How does an antibody hold a surface that is partly greasy and partly charged? Our target, a MoaD/ThiS family protein from Micrococcales, posed that problem: exposed phenylalanines and leucines lay beside arginines and carboxylates, which are costly to bury without a partner. Every structure and outcome here came from a prediction model, and real binding may differ.

The target sequence was: MPQIRVRFFAAAREAFGTKESTAAASTIDELMTTLTKDASTEATTVISRSSFLVNAVAATDPQAPLSEGDTVDVLPPFAGG

The starting antibody Fv was: VH: QVQLQESGPGLVKPSQTLSLTCSFSGFSLSTEGYAVGWIRQPSGKGLEWLAYILWGDIKFYNPSLKSRLTISKDTSKNQVSLKITSVTAADTAVYFCARAHDFYFDYWGQGTLVTVSS VL: DIQMTQSTSSLSASVGDRVTITCRASQRIGDDLAWYQQKPGKAVKLLIYYASSLASGVPSRFSGSGSGTDYTLTISSLQQEDFATYFCQQTYDLAATFGQGTKLEIK

The predicted pose of the binder on its target:
């Protein structure tokens, strides 16, 4: 199971209480599931509205594979929430 | 050391397109989790954020101006450009580019004055 | 969007004074707040990030405090070079917004 470095920005940082974390995930979709499994309602909402970068490249396919040591950036759009 | 410098036309006529360039050194947009943003300040007034361009070529625009703004980058030249279409006198301001880390603007250019005059 | 309010547009003070500048957010933003210093003819400087962390090279007489919606920038003993305009900015929402600024003038 790949170990992923996750970086949280803006409202995502506030909702998760940290600017970075690690998680085991093989895809973006699996990463989202892992991050939200034990998360607050606020953090779950933020993740559902966020954009993701994988190694500084925008990730538009939630099934795209992740590799060991990849960095995923979580970017919320607005504090619409 | 990190440096940013704005360049612009100085004077632009109403209804034209304003083009600005930010040249920077000491960091890269390609890998480092930095962004470059544009901020403007009309004379005697506060700061207004215009746009970011991020390390993943992701762009954010001020919603009130989004239809008029285009930000782009040329990573081979360490440059970021901003275009503002259909300018009016309300677009007269000092324009700054700045580097953001964690979306705090930690290094700013000196600013370039743009006057929109008929 | 998140509005940032600096209720005081200008302040007069003397060298040596303790000065407090306030900033209020229209919603809770946690510690996602920065303070900036602007002097005419000079680049804007970041002073404080994450509400209370001092930026590199900034004198220790500057401090930030607050959480939630109400924030302060304090200058413990005002120096001649501190006469400037000070802005707060929220970083909670990626659509950055700034306070209107507080101009600190020599008395």
């Amino acid at each position: 199971m790949p170990q992923i470095r996750v970086r949280f920005f803006a409202a995502a940082r506030e909702a998760f209480g940290t600017k970075e974390s690690t998680a085991a995930a093989s895809t973006i979709d699996e990463l989202m599931t892992t991050l939200t499994k034990d998360a607050s309602t606020e953090a779950t909402t933020v993740i559902s509205r966020s954009s993701f970068l994988v190694n500084a490249v925008a990730a538009t396919d939630p099934q795209a594979p992740l590799s060991e040591g990849d960095t995923v950036d979580v970017l919320p759009p607005f504090a619409g929430g | 050391q990190v440096q940013l410098q704005e360049s612009g036309p100085g004077l632009v006529k109403p209804s034209q397109t304003l083009s600005l360039t930010c040249s920077f050194s000491g960091f890269s947009l390609s890998t480092e989790g930095y962004a470059v943003g544009w901020i403007r300040q009309p004379s005697g007034k506060g700061l207004e954020w215009l746009a970011y361009i991020l390390w993943g070529d992701i762009k954010f625009y001020n919603p009130s101006l989004k239809s008029r703004l285009t930000i782009s980058k040329d990573t081979s030249k360490n440059q970021v450009s901003l275009k503002i279409t259909s300018v009016t006198a309300a677009d007269t301001a000092v324009y700054f580019c700045a580097r953001a880390h964690d979306f705090y603007f930690d290094y700013w250019g000196q600013g370039t004055l743009v006057t929109v005059s008929s | 969007d998140i509005q940032m309010t600096q209720s005081t547009s200008s302040l007069s003070a003397s060298v040596g004074d303790r000065v407090t500048i306030t900033c209020r957010a229209s919603q809770r933003i946690g510690d996602d707040l920065a303070w900036y210093q602007q002097k005419p003819g000079k680049a804007v400087k970041l002073l404080i990030y994450y509400a209370s962390s001092l930026a590199s090279g900034v004198p220790s007489r500057f401090s930030g405090s607050g959480s939630g919606t109400d924030y302060t920038l304090t200058i413990s003993s005002l120096q001649q070079e501190d006469f400037a305009t000070y802005f707060c900015q929220q970083t909670y929402d990626l659509a950055a917004t700034f306070g209107q600024g507080t101009k600190l003038e020599i008395k």

Numbering runs sequentially along each chain. Antibody residues are marked VH or VL, and unmarked residues are the target's. Each design was compared with the best so far, which I'll call the parent sequence.

## Design 1: VH Trp55

We begin with VH tryptophan 55 to leucine, in CDR-H2. The tryptophan lay against Phe9, Leu53, Ala56, Asp73 and Leu75, and hydrogen-bonded to Asp73. Predicted affinity decreased sharply, and the model could not place the antibody reliably. Leucine probably covered too little of this patch, and its side chain had no hydrogen-bond donor.

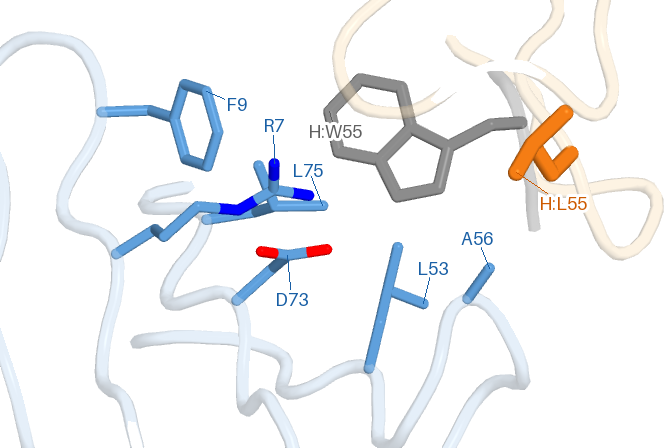
VH tryptophan 55 to leucine is overlaid on the parent's pose near Phe9, Asp73 and Leu75, with the old side chain gray, the new orange and target residues blue. Each close-up shows one of several predicted models, with close polar atoms joined by dashes; the discussion ignores those that don't recur across predictions.

## Design 2: VH Phe60

Next came VH phenylalanine 60 to leucine, at a CDR-H2 position with no consistent target contact. This design came out ahead in the prediction and became the parent sequence. The leucine rested against Phe78, perhaps fitting beside that loop more easily than a rigid ring had.

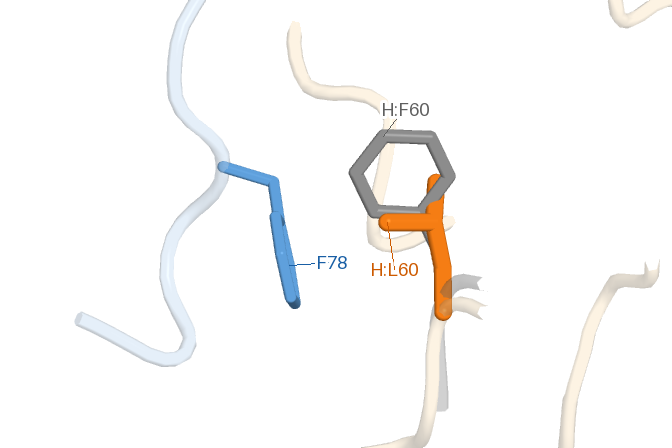
VH phenylalanine 60 to leucine is shown with Phe78.

## Design 3: VH Trp55

Swapping VH tryptophan 55 to lysine replaced the ring that covered the Phe9 patch and bonded to Asp73. It was predicted to bind far worse, and no dependable pose emerged. Lysine could in principle pair with Asp73, but apparently charge was no substitute for a broad aromatic face.

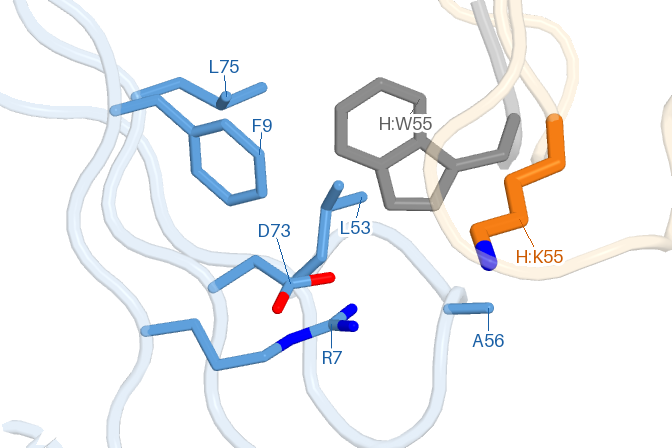
VH tryptophan 55 to lysine is overlaid on the parent's pose near Phe9, Leu53 and Asp73.

## Design 4: VH Tyr61 and VL Tyr50

This design combined VH tyrosine 61 to phenylalanine with VL tyrosine 50 to isoleucine. The first tyrosine grazed Phe78, while the second, in CDR-L2, leaned on Arg13. The pair was predicted to weaken binding. VH Phe61 still grazed Phe78, but VL Ile50 made no lasting contact, and VL Asp31 lost its salt bridge to Arg13. That suggested the VL swap was responsible, though neither was tried alone.

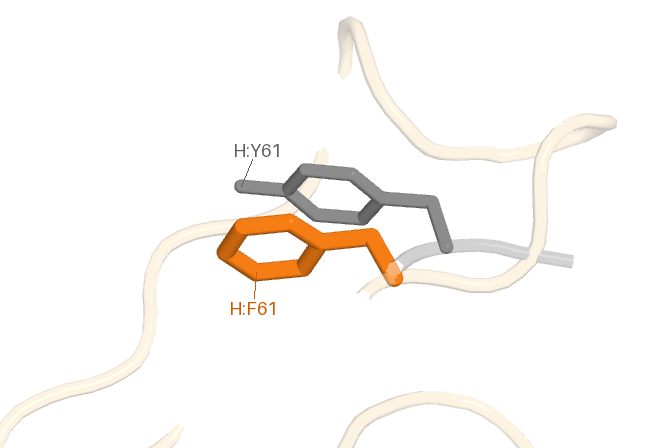
VH tyrosine 61 to phenylalanine is shown, with no target residue near enough to draw.

## Design 5: VL Tyr92

In CDR-L3, the swap was VL tyrosine 92 to aspartate. The tyrosine touched Ala11 and Glu14, shared a backbone hydrogen bond with Ala11, and hydrogen-bonded to Glu42. By the model, this variant was far less likely to bind, and its placement was uncertain. It plausibly suffered both from losing the ring and from putting negative charge near two glutamates.

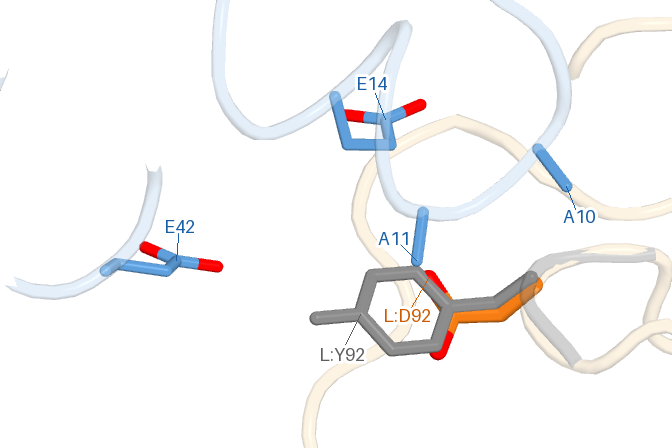
VL tyrosine 92 to aspartate is overlaid on the parent's pose near Ala11, Glu14 and Glu42.

## Design 6: VH Glu32

VH glutamate 32 to tyrosine changed a CDR-H1 residue that lay against Arg7. Predicted affinity decreased. The tyrosine reached Arg7, Thr71 and Asp73, hydrogen-bonding to the last, but VH Trp55 lost touch with Leu75. The added bulk may have disturbed a more valuable neighbor.

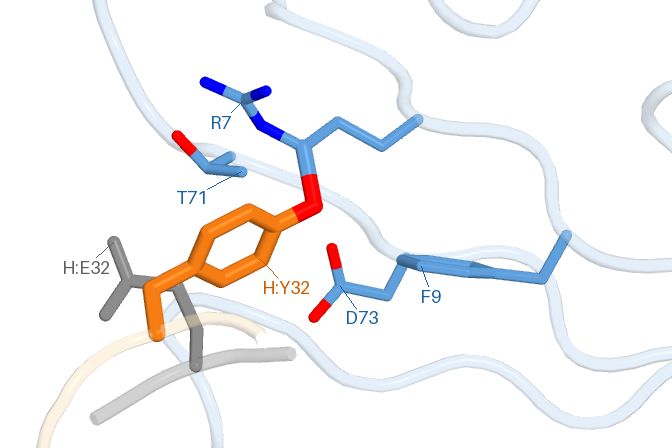
VH glutamate 32 to tyrosine is shown with Arg7, Thr71 and Asp73.

## Design 7: VL Gly30

VL glycine 30 to alanine added a methyl group where CDR-L1 brushed Glu14. The design came out behind in the prediction. The alanine settled against Glu14, and VL Tyr92 gained a hydrogen bond there. However, VL Asp31 lost its bonds to Arg13 and Glu14, and VH Asp102 its salt bridge to Lys19. Glycine may have allowed a loop shape that alanine did not.

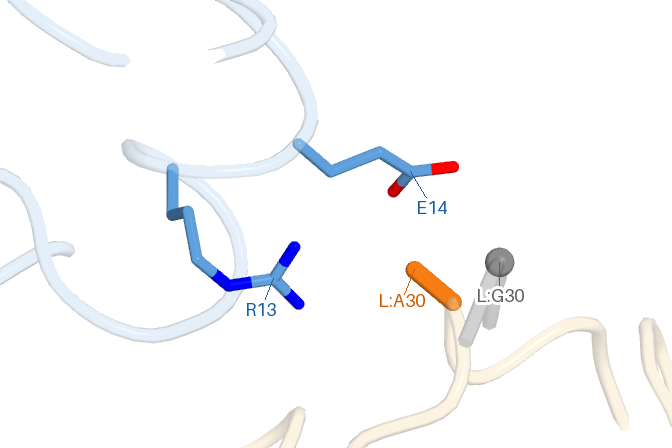
VL glycine 30 to alanine appears beside Arg13 and Glu14.

## Design 8: VH Asp102

VH aspartate 102 to arginine reversed a CDR-H3 charge that had paired with Lys19. Predicted affinity was essentially unchanged, and the swap was not kept. The arginine lay along Phe9 and Lys19 and hydrogen-bonded to the backbones of Phe8 and Lys19, which presumably offset the lost salt bridge.

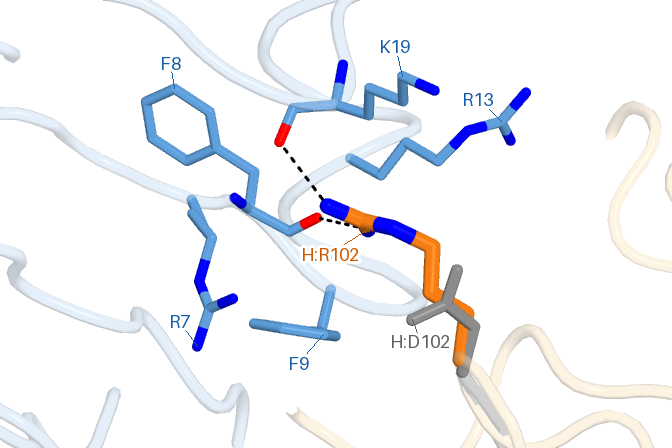
VH aspartate 102 to arginine is shown with Phe8, Phe9 and Lys19.

## Design 9: VL Leu94

VL leucine 94 to phenylalanine enlarged a CDR-L3 side chain nestled against Ala10 and Phe78. This was predicted to weaken binding greatly. The model found no convincing arrangement of the complex, possibly because the space was too tight for a ring.

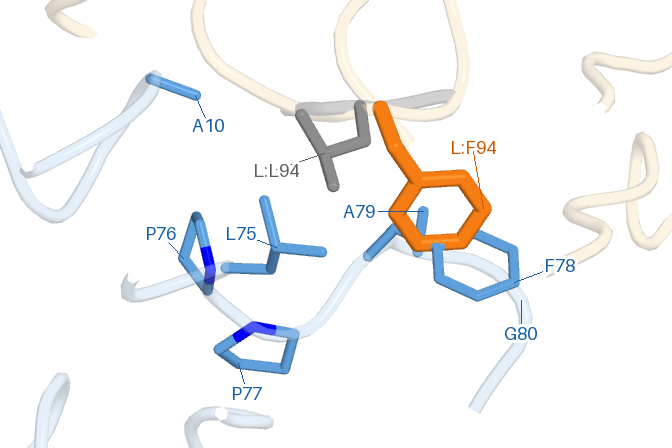
VL leucine 94 to phenylalanine is overlaid on the parent's pose near Ala10, Pro76 and Phe78.

## Design 10: VH Glu32 and VL Ala95

Here VH glutamate 32 to serine came with VL alanine 95 to tyrosine. The old residues touched Arg7 and Phe78, respectively. The design was predicted to bind better, and both swaps entered the parent sequence. The serine hydrogen-bonded to Arg7 and Asp73, the tyrosine bonded to the Ala79 backbone, and VH Ile58 picked up Phe78. These gains apparently outweighed losing VH Pro63's contact with Gly80 and VH Asp102's bridge to Lys19, though neither swap could be credited alone.

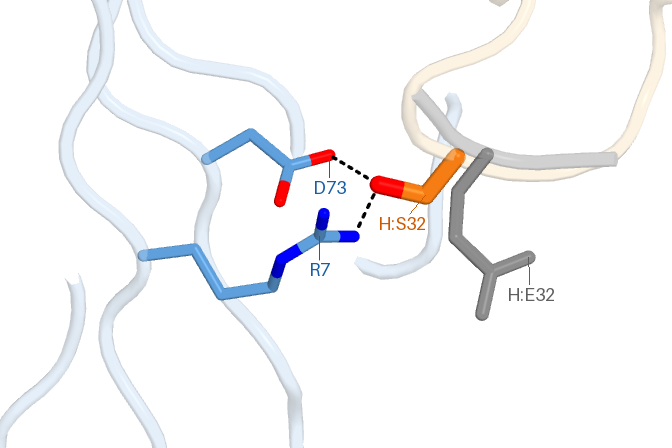
VH glutamate 32 to serine appears with Arg7 and Asp73.

## Design 11: VH Ser32

VH serine 32 to aspartate replaced the residue now bonded to Arg7 and Asp73. It came out far behind in the prediction. The aspartate held no stable contact, and VH Trp55 lost its packing against Asp73 and Leu75. Repulsion from Asp73 was a likely cause, one that the longer glutamate might have partly escaped.

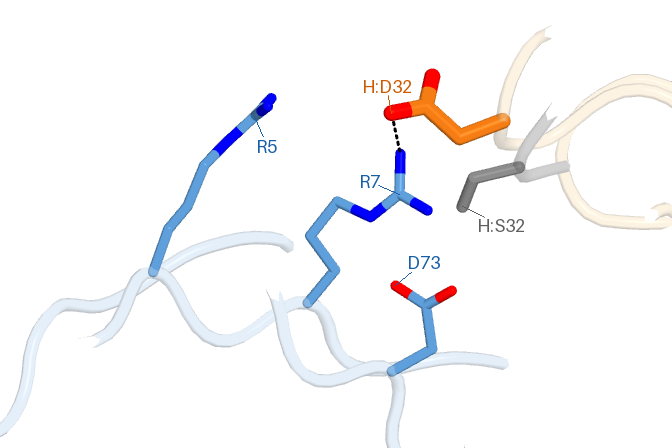
VH serine 32 to aspartate is shown with Arg5, Arg7 and Asp73.

## Design 12: VH Gly56 and VL Leu94

VH glycine 56 to valine was paired with VL leucine 94 to methionine. The CDR-H2 glycine skimmed Leu53, Ala56 and Ala58, while the leucine met Ala10, Pro76 and Phe78. Predicted affinity decreased steeply. The valine pressed on Leu53 and Ala56, VH Ile58 lost Leu53, and the methionine traded Ala10 for Leu75. Either swap, or both, could have spoiled a close fit.

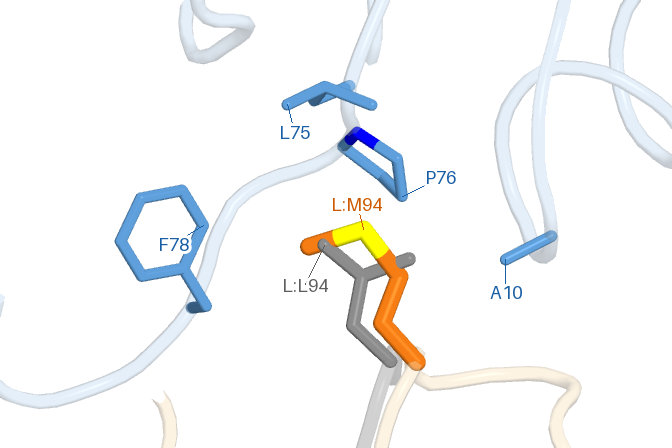
VL leucine 94 to methionine appears among Ala10, Leu75, Pro76 and Phe78.

## Design 13: VH Asp102

The swap was VH aspartate 102 to isoleucine. In this parent sequence, the aspartate formed a salt bridge with Arg7 and touched Phe9. The variant was predicted to bind much worse, with no trustworthy pose. Since arginine had been tolerated earlier, the position probably needed polar bonding more than negative charge itself.

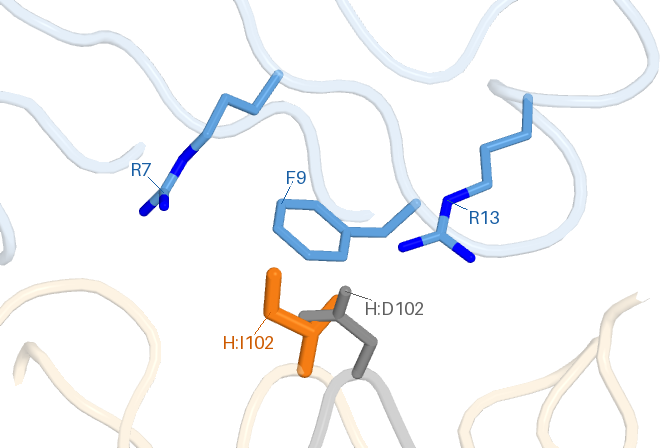
VH aspartate 102 to isoleucine is overlaid on the parent's pose near Arg7, Phe9 and Arg13.

## Design 14: VL Thr91

VL threonine 91 to asparagine altered a CDR-L3 residue in faint contact with Ala10. The swap was predicted to strengthen binding and was carried forward. The asparagine's contact was equally faint, so it explained little. VL Asp31 no longer sat close to the like charge of Glu14, which may have helped indirectly.

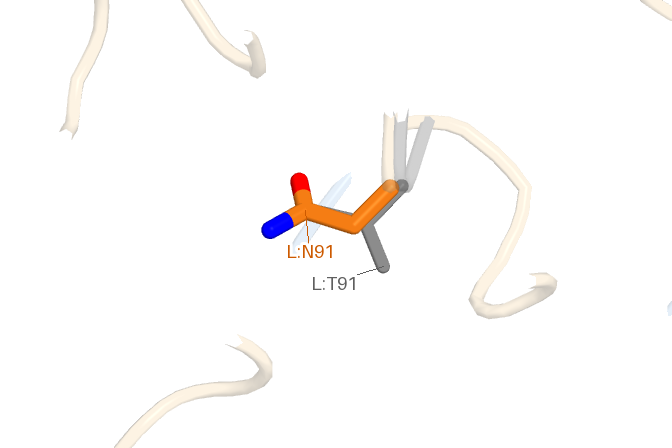
VL threonine 91 to asparagine is shown, with no target residue close enough to draw.

## Design 15: VL Arg28 and VL Tyr50

VL arginine 28 to tyrosine accompanied VL tyrosine 50 to aspartate. The CDR-L1 arginine had no regular target partner, while the old tyrosine lay against Arg13. By the model, this design was much less likely to bind. VL Tyr28 brushed Glu14, and new salt bridges joined VL Asp50 to Lys19 and VH Asp102 to Arg13. But VH Ser32 lost its bond to Asp73, and VL Asp32 and VL Leu94 lost Ala10. The new charge pairs may have pulled the interface out of register, although the swaps were not separated.

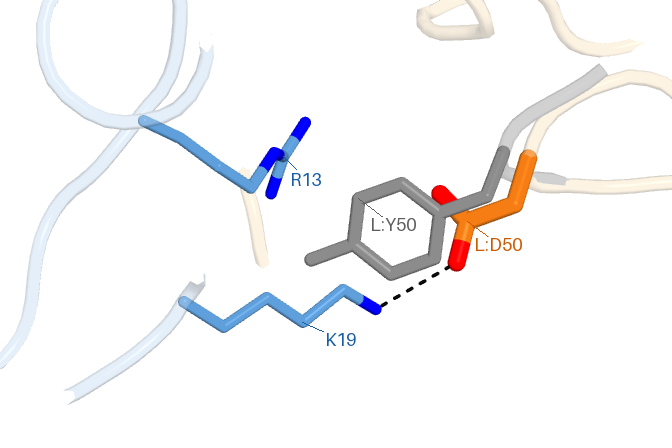
VL tyrosine 50 to aspartate appears with Arg13 and Lys19.

## What the predictions favored

The best overall was design 14, carrying VH Ser32, VH Leu60, VL Asn91 and VL Tyr95. It was predicted to bind far better than the start, with moderate confidence in the modelled interface.

Its sequence was: VH: QVQLQESGPGLVKPSQTLSLTCSFSGFSLSTSGYAVGWIRQPSGKGLEWLAYILWGDIKLYNPSLKSRLTISKDTSKNQVSLKITSVTAADTAVYFCARAHDFYFDYWGQGTLVTVSS VL: DIQMTQSTSSLSASVGDRVTITCRASQRIGDDLAWYQQKPGKAVKLLIYYASSLASGVPSRFSGSGSGTDYTLTISSLQQEDFATYFCQQNYDLYATFGQGTKLEIK

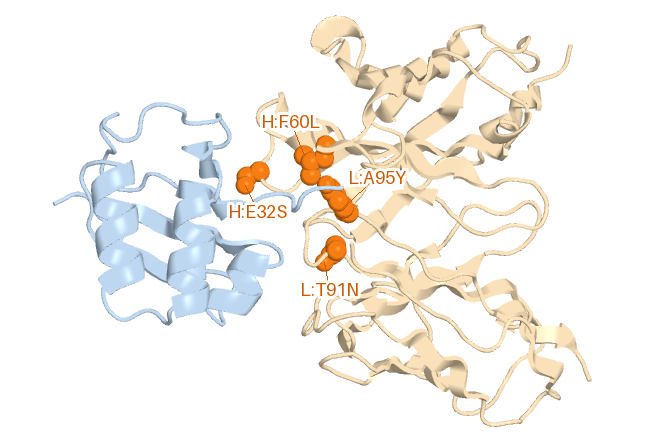
The whole final complex is shown with the target pale blue, the antibody pale orange and the side chains that differ from the start as orange spheres.

So what did this target want? The predictions favored aromatic cover over Phe9 and Leu75, from VH Trp55 and VH Phe103, with the tryptophan also bonding to Asp73. On the helical side, they favored VL Tyr50 against Arg13 and VL Tyr92 against Ala11 and Glu14. The Phe78 loop suited leucines at VH 60 and VL 94, with VL Tyr95 reaching its backbone. Near Arg7, the preference was for a small hydrogen-bonding residue at VH 32 and a polar one at VH 102.

The predictions argued against giving up the rings at VH 55, VL 92 and probably VL 50, and against aspartate beside the target's carboxylates at VH 32 or VL 92. They also disfavored isoleucine at VH 102 and extra bulk at VL 94, VL Gly30 and possibly VH Gly56. New contacts tended not to pay when they unsettled the central ones already there.